Mutating an antibody Fv against a Bacillus cereus group exonuclease domain-containing protein

The starting design was an antibody Fv that sat across two patches of an exonuclease domain-containing protein from the Bacillus cereus group. Its heavy chain covered an acidic helical face, and both chains closed around a target loop. All structures and outcomes here come from computed predictions, not from measurements.

Target sequence: MDRDQFVLLDTETIGLTLTDQIIEISVIDLNGNILLNSLVKPTINIPAEAASIHGITNAMVHDAPSWKAIYKELREVTVGKTLLIYNDEYDIGMIENTCIANKIEFKNLRILNPNVL

Starting design: VH: EVQLVESGGGLVQPGGSLRLSCAASGFTFSYYRIHWVRQAPGKGLEWVAYIKASDDLTDYADSVKGRFTISADTSKNTAYLQMNSLRAEDTAVYYCSRAAKDRDGGLLLLYWGQGTLVTVSS VL: DIQMTQSPSSLSASVGDRVTITCRASQAISNLLAWYQQKPGKAPKLLIYAASNLQSGVPSRFSGSGSGTDFTLTISSLQPEDFATYYCQSTDSTPTFGQGTKVEIK

Backbone model:
């Protein structure tokens, strides 16, 4: 198996709603190398109850990069790669929600959901 | 911003056919499941079928298997429900819905159209 | 094939009342349960998913509880706009709806 063609994605969102924005994202390869790891400045405040759950506060994201900058990096580190995502409809939904909130066109990503094979 | 608009409903005789359309906008059509859910007059909701175009996945309720076919044209952001061998019990408002999944993999019908009425009557 | 049974099928209540609706799954479904509200002539609207999580824009008077087979939707203080029909849905591999509970003005 060629491990070099795959990457793994992990995100944290403002809260638990199905329309929340991403506030933290990481991408790693299958060897554990970090390709992207960043907080993201959301377009709205993080409610205190959400911050108590995931530990990411408004102060922590105040100077974080915008989603525009982070999405560009996401596209760059995934060029020629396939994202392995077990719950792809959830994670794709969060990425697209965050694109919409920042007025950025969501573009196709190459995704493999191992459960669909 | 997300919109779903059903069309193609009408009056049809038993044994007839009808094709419904679900025109979608405001999201990347192929990545999400598009569901058809129907509601007979004065009755509850009944799931009918779904399509996920990116994976070529479809499934149907037992009550419509062999009679209904779901399809999609991703270039037009449109899902279709071809309904054949229609019966009186198929009379309903037909909704299309875009699904979402929660982080536990639960399937939610998050966005809905306003529905199109299908009447199967002599 | 999971079957969902709602109780009661209808109820009458006054503004300000606490309303409780139950949903029972024919087999254990963990927390894979959603609640919808439907007003006459309108499409359903998602209220709650994963048994207890409020969707965006849903008032905090709505709450959900339960896991396994027994689930409850509660409206802590009924408002005029809450008179509607409520459906539960199993959110596992194929969606299955309860038969609905109509909440009417007393």
């Amino acid at each position: 198996m060629d491990r070099d063609q795959f990457v793994l994605l992990d995100t944290e969102t403002i809260g638990l709603t199905l329309t929340d924005q991403i506030i933290e994202i990481s991408v790693i390869d299958l060897n554990g190398n970090i390709l992207l790891n960043s907080l993201v400045k959301p377009t709205i405040n993080i409610p205190a109850e959400a911050a108590s759950i995931h530990g990411i506060t408004n102060a922590m994201v105040h100077d974080a990069p915008s989603w525009k900058a982070i999405y560009k990096e996401l596209r760059e580190v995934t060029v020629g790669k396939t994202l392995l995502i077990y719950n792809d409809e959830y994670d794709i939904g969060m990425i697209e929600n965050t694109c919409i909130a920042n007025k950025i066109e969501f573009k196709n990503l190459r995704i493999l959901n191992p459960n669909v094979l | 911003e997300v919109q779903l608009v059903e069309s193609g409903g009408g009056l049809v005789q038993p044994g007839g056919s009808l094709r419904l359309s679900c025109a979608a906008s405001g999201f990347t059509f192929s990545y999400y499941r598009i569901h058809w859910v129907r509601q007979a007059p004065g009755k509850g909701l009944e799931w009918v079928a779904y399509i996920k175009a990116s994976d070529d996945l479809t499934d149907y309720a037992d009550s419509v298997k062999g009679r209904f076919t779901i399809s999609a044209d991703t270039s037009k952001n449109t899902a279709y429900l071809q309904m054949n061998s229609l019966r009186a019990e198929d009379t309903a408002v037909y909704y299309c819905s875009r699904a979402a999944k929660d982080r536990d993999g639960g399937l939610l019908l998050l966005y809905w159209g306003q529905g199109t009425l299908v009447t199967v009557s002599s | 094939d999971i079957q969902m049974t709602q109780s009661p099928s209808s109820l009458s209540a006054s503004v300000g009342d606490r309303v409780t609706i139950t949903c029972r799954a024919s087999q254990a479904i963990s927390n894979l349960l959603a609640w919808y509200q439907q007003k006459p002539g309108k499409a359903p609207k998602l209220l709650i998913y994963a048994a207890s999580n409020l969707q965006s824009g849903v008032p905090s008077r709505f709450s959900g509880s339960g896991s396994g087979t027994d689930f409850t939707l509660t409206i802590s203080s009924l408002q005029p706009e809450d008179f509607a029909t409520y459906y539960c849905q199993s959110t596992d591999s194929t969606p299955t709806f309860g038969q609905g509970t109509k909440v009417e003005i007393k």

Binder residues carry H: or L: for the heavy or light chain, and target residues have no prefix. Numbering is sequential along each chain.

On the helical face, H:R33 formed a salt bridge with E89 and H:K52 with D88, while H:T28 and H:Y32 hydrogen-bonded to E96. H:Y31 lay against I92 and F106. In CDR-H3, the backbones of H:D102 and H:R103 hydrogen-bonded to N87, and the arginine paired with E12. At the target loop, L18 was surrounded by H:L108, H:L110, L:Y49 and L:Q55.

1. H:G105H and H:Y111I changed CDR-H3 residues that only grazed N87 and T19, respectively. The variant ranked far worse than the starting design, and it could not be placed reliably on the target. Such faint contacts do not explain the loss, though the glycine's flexibility or the tyrosine's bulk may have helped shape the loop.

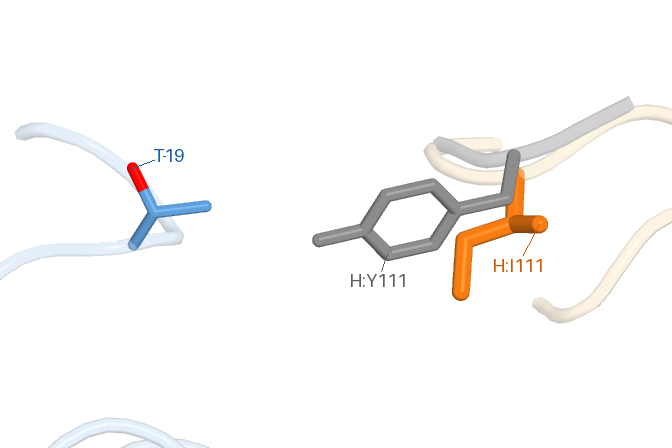
H:Y111I near T19, with the variant overlaid on the earlier pose, the old side chain in gray, the new one in orange and the target in blue. The close-ups each come from a single predicted structure, whose polar contacts are dashed; the text goes by what most predictions agree on, which may be fewer bonds.

2. H:G26L replaced a CDR-H1 glycine that brushed I100, and H:D102E lengthened the aspartate whose backbone bonded to N87. The predicted effect was strongly negative, with no dependable binding mode. Glutamate keeps the charge, so any harm from it probably came from geometry, but losing the glycine could equally have been responsible.

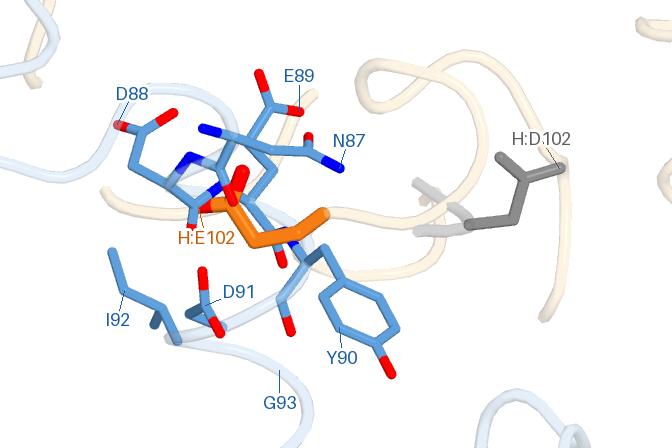
H:D102E overlaid on the earlier pose, beside target residues N87 through G93.

3. H:K101F altered a CDR-H3 lysine resting against E89. With it came L:Y49M, at a framework tyrosine that contacted T17 and L18 and hydrogen-bonded to the backbone of L16 and T17. The ranking was essentially unchanged, so the starting design stayed. The phenylalanine reached E89 and Y90, the methionine kept the packing without the hydrogen bonds, and H:A100 settled against L18. Added packing may have offset the lost polar contacts.

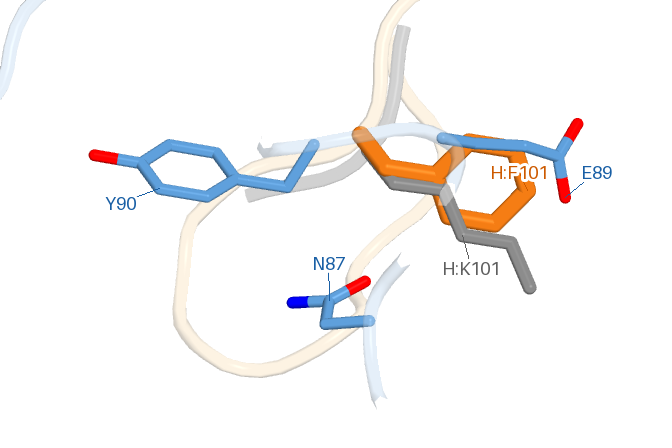
H:K101F with target residues N87, E89 and Y90.

4. H:Y32L removed a CDR-H1 ring that lay over G93 and E96 and hydrogen-bonded to the latter, while H:Y111S shrank the tyrosine near T19. The pair was expected to hurt badly, and no trustworthy complex emerged. This was another collapse involving H:Y111, hinting at a structural role for that ring, although neither variant changed it alone.

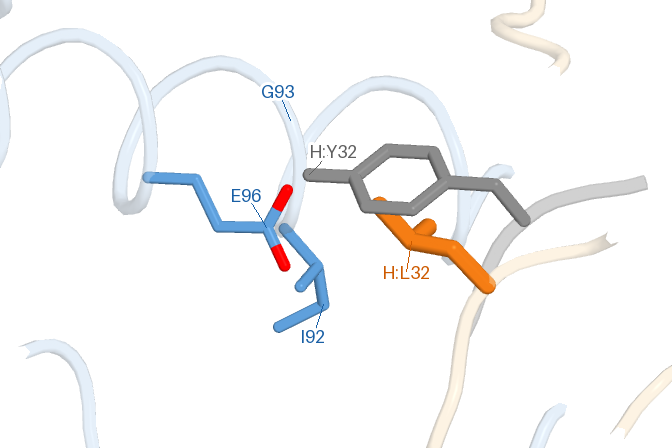
H:Y32L with target residues I92, G93 and E96.

5. L:Y49F deleted the hydroxyl that bonded to the backbone of L16 and T17, and L:N53L replaced a CDR-L2 asparagine that scarcely reached L16. This variant ranked better and became the best design so far, carrying both mutations forward. L:F49 still lay against T17 and L18, L:L53 made a proper contact with L16, and L:Q55 gained a hydrogen bond to T19. Nonpolar cover for this loop's leucines plausibly outweighed the lost backbone bonds.

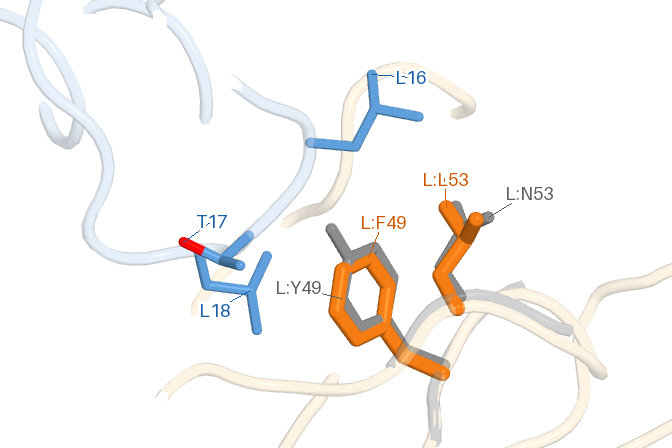
L:Y49F and L:N53L with target residues L16, T17 and L18.

6. H:A100L enlarged a CDR-H3 alanine at the edge of L18, and L:F49L replaced the ring covering T17 and L18. Together they were predicted to destabilize the complex and were dropped. Both leucines touched L18, but L:L49 no longer covered T17. Farther off, E96 gained a salt bridge from H:R98 and lost a hydrogen bond from H:T28. Extra bulk around L18 apparently did not repay the contacts lost.

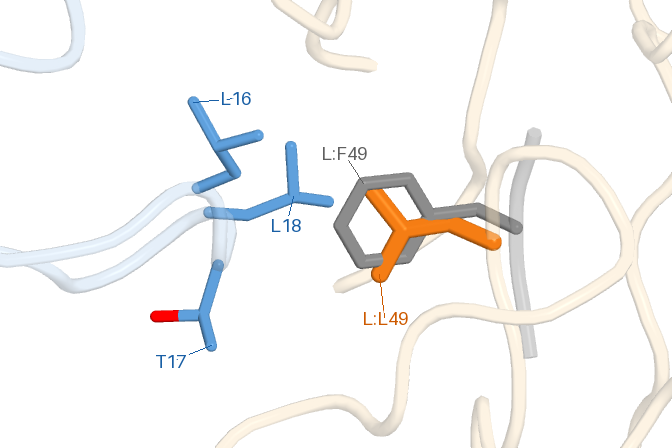
L:F49L with target residues L16, T17 and L18.

7. H:K101F and H:D102L made adjacent charged positions hydrophobic. In the best design so far, the lysine both touched and formed a salt bridge with E89, and the aspartate's backbone bonded to N87. The variant ranked far worse, and its placement was uncertain. Since H:K101F had been tolerated in variant 3, suspicion fell on H:D102L, though the backgrounds differed.

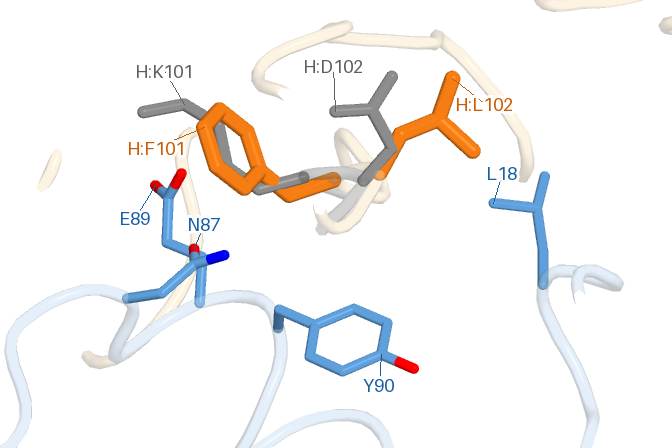
H:K101F and H:D102L with target residues L18, N87, E89 and Y90.

8. H:R33I replaced the CDR-H1 arginine paired with E89, and L:F49Y restored the hydroxyl to the ring over T17 and L18. The predicted effect was large and negative. The isoleucine hardly reached E89, which picked up a salt bridge from H:K52. The tyrosine regained its backbone bonds but lost its packing with T17, and L:Q55 let go of T19. Removing a polar partner from E89 may have compounded the cost of reversing part of variant 5.

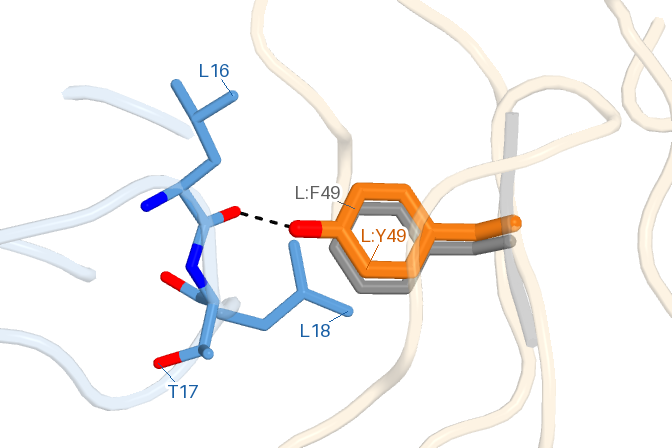
L:F49Y with target residues L16, T17 and L18.

9. H:Y32L again replaced the tyrosine on G93 and E96, now alongside H:R33Q, which neutralized the arginine bridging to E89. The combination was predicted to stabilize the complex, and both mutations joined the best design so far. H:L32 nestled against E89 and I92, while H:Q33 touched and hydrogen-bonded to E89. New salt bridges linked H:K52 to E89 and H:R98 to E96, although H:Y31 left F106. Both glutamates thus kept polar partners, which probably allowed the leucine to take up a nonpolar contact. Its tolerance here also pointed toward H:Y111S as the trouble in variant 4.

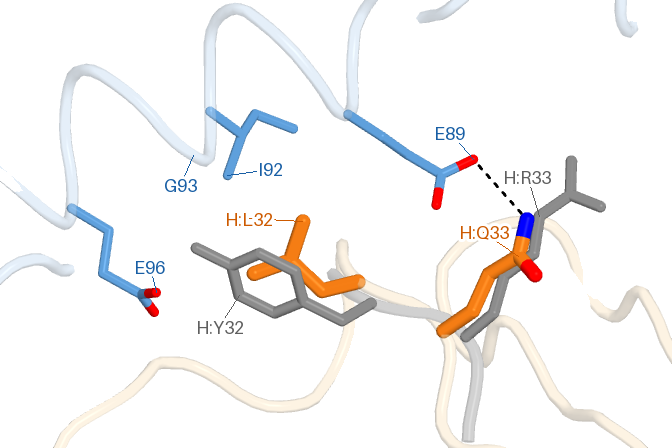
H:Y32L and H:R33Q with target residues E89, I92, G93 and E96.

10. H:Y31N shortened a tyrosine that now lay against I92 and I111 and bonded to the L109 backbone. H:R103L replaced the arginine that engaged E12, N87 and Y90. The variant ranked worse. The asparagine made only glancing contacts, and the leucine kept N87 and Y90 but could not pair with E12. New contacts from H:T28 and H:S30 to N108 seemingly did not make up for the missing ring, salt bridge or both.

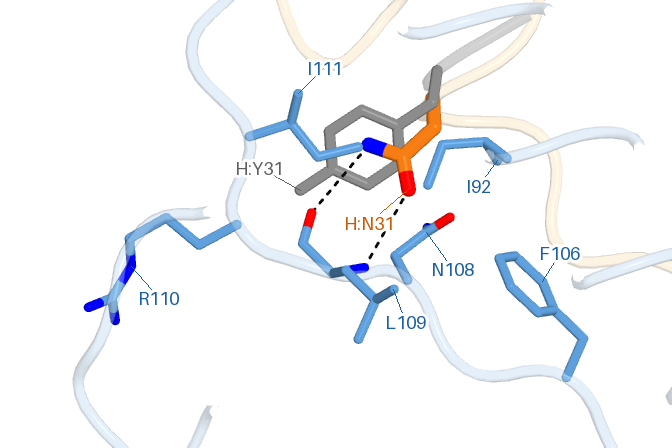
H:Y31N with target residues I92, F106 and N108 through I111.

11. H:G26E put an acid at the glycine skirting I100, and H:D102P put proline where the backbone bonded to N87. These mutations were expected to hurt severely. The glutamate merely brushed E96 and I100, and the proline touched L18 without the N87 bond. E89 lost its salt bridges to H:K52 and H:K101 and its packing with H:Q33. Proline restricts the backbone and lacks an amide hydrogen, so it may have distorted CDR-H3. An acid near E96 could have added repulsion.

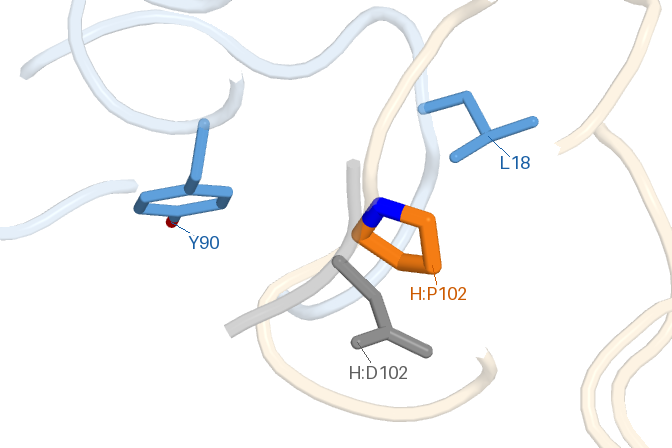
H:D102P with target residues L18 and Y90.

12. H:Y31D exchanged the tyrosine contacting I92, L109 and I111 for an acid, and H:L110V trimmed a CDR-H3 leucine on L18. A large destabilization was predicted. The valine still met L18, but the aspartate only skimmed E96. H:T28 lost its packing with F106, as did H:L32 with E89 and I92, while H:S30 found E96 and H:V2 found I100. This rearrangement suggested that the tyrosine had held CDR-H1 in register on a hydrophobic patch ill suited to a carboxylate.

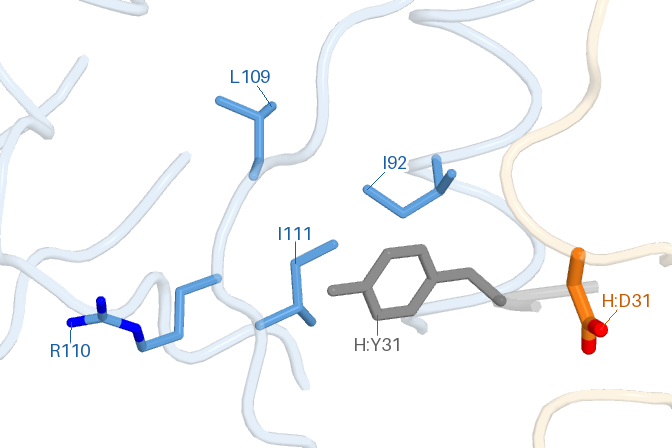
H:Y31D with target residues I92, L109, R110 and I111.

13. H:R98N and H:K101R changed the CDR-H3 residues forming salt bridges with E96 and E89, respectively. The result ranked far worse than the best design so far. H:R101 preserved the lysine's contacts, whereas H:N98 had no consistent partner on the target. H:L32 lost I92, H:R103 lost its bond to N87, and packing with F106 passed from H:T28 to H:Y31. The missing E96 bridge seemed the likelier cause, although the larger arginine could also have shifted the loop.

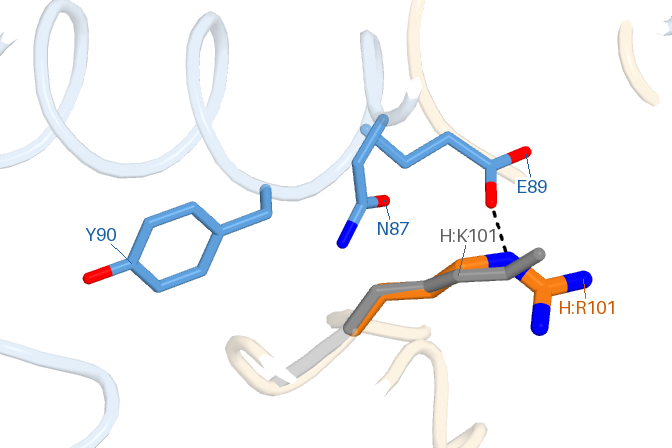
H:K101R with target residues N87, E89 and Y90.

14. H:F27Y added a hydroxyl to a CDR-H1 ring lying against E96, and H:G105Y put a large ring at the glycine grazing N87. The predicted effect was sharply negative, leaving no reliable complex to inspect. As in variant 1, a bulky residue had replaced H:G105, which would fit a turn that needs glycine. A cost from H:F27Y could not be excluded.

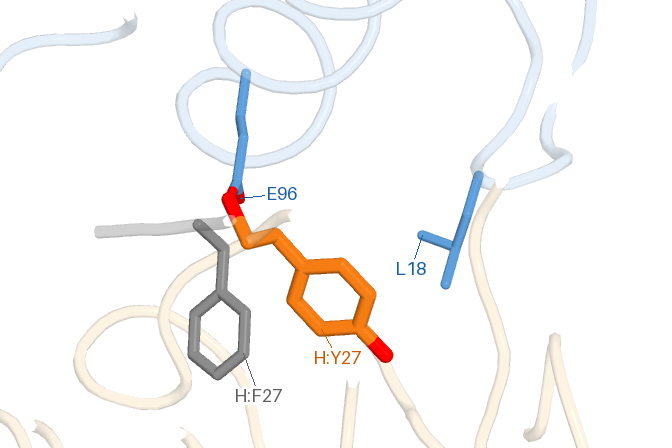
H:F27Y with target residues L18 and E96.

15. H:D55Y replaced a CDR-H2 aspartate that touched V116 and sat near the like-charged D88, and H:D104Y replaced a CDR-H3 aspartate in faint contact with N87. The pair was expected to hurt. H:Y55 kept V116 and bonded to the N113 backbone, and H:Y31 gained a bond to the I111 backbone. However, H:Y104 found no stable contact, and H:R103 lost its links to E12 and N87. Disturbing CDR-H3 probably outweighed any relief of charge repulsion.

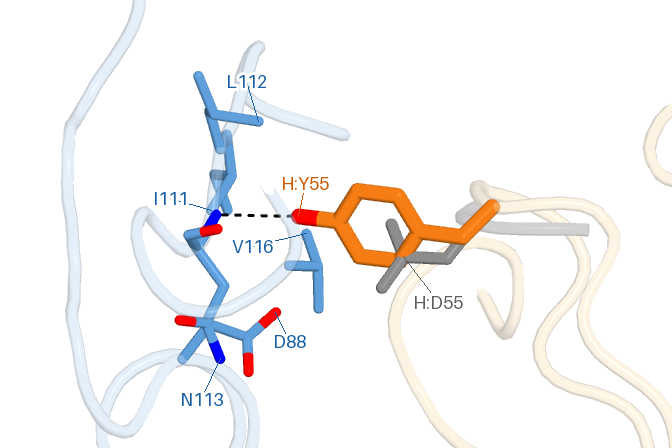
H:D55Y with target residues D88, I111, L112, N113 and V116.

The best design overall was variant 9, carrying H:Y32L, H:R33Q, L:Y49F and L:N53L. It ranked better than the start, and its interface was predicted with confidence.

Final design: VH: EVQLVESGGGLVQPGGSLRLSCAASGFTFSYLQIHWVRQAPGKGLEWVAYIKASDDLTDYADSVKGRFTISADTSKNTAYLQMNSLRAEDTAVYYCSRAAKDRDGGLLLLYWGQGTLVTVSS VL: DIQMTQSPSSLSASVGDRVTITCRASQAISNLLAWYQQKPGKAPKLLIFAASLLQSGVPSRFSGSGSGTDFTLTISSLQPEDFATYYCQSTDSTPTFGQGTKVEIK

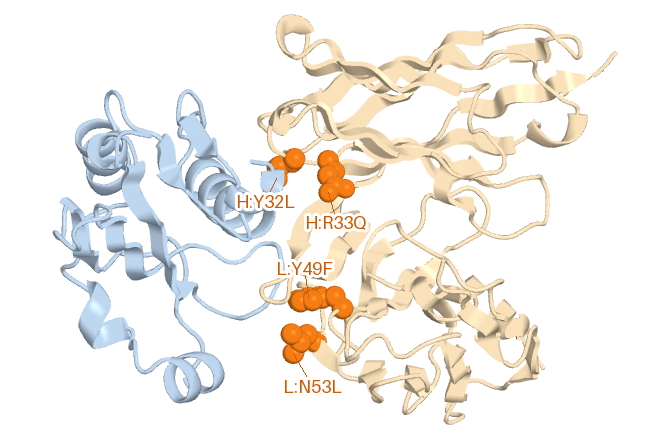
The whole final complex, with the target in pale blue, the binder in pale orange and the side chains that differ from the start as orange spheres.

Because the mutations came in pairs, preferences at single positions remain inferences. At the target loop from L16 to L18, the predictions favored nonpolar cover from L:F49 and L:L53, beside H:L108 and H:L110. On the acidic face they favored basic or hydrogen-bonding partners: H:K52 for D88 and E89, H:Q33 and H:K101 for E89, and H:R98 for E96, with H:R103 reaching E12 nearby. The hydrophobic patch around I92 and I111 was best served by the ring of H:Y31 with leucine beside it at H:32.

The predictions disfavored variants that put a small polar residue at H:31 or a nonpolar one at H:33, or that removed the charge at H:98 or H:103. Every variant that replaced H:G26, H:D102, H:D104, H:G105 or H:Y111 also ranked worse, despite little side-chain contact there. They therefore favored keeping these likely loop-shaping residues while matching the target's acids with polar groups and its leucines and isoleucines with hydrophobic ones.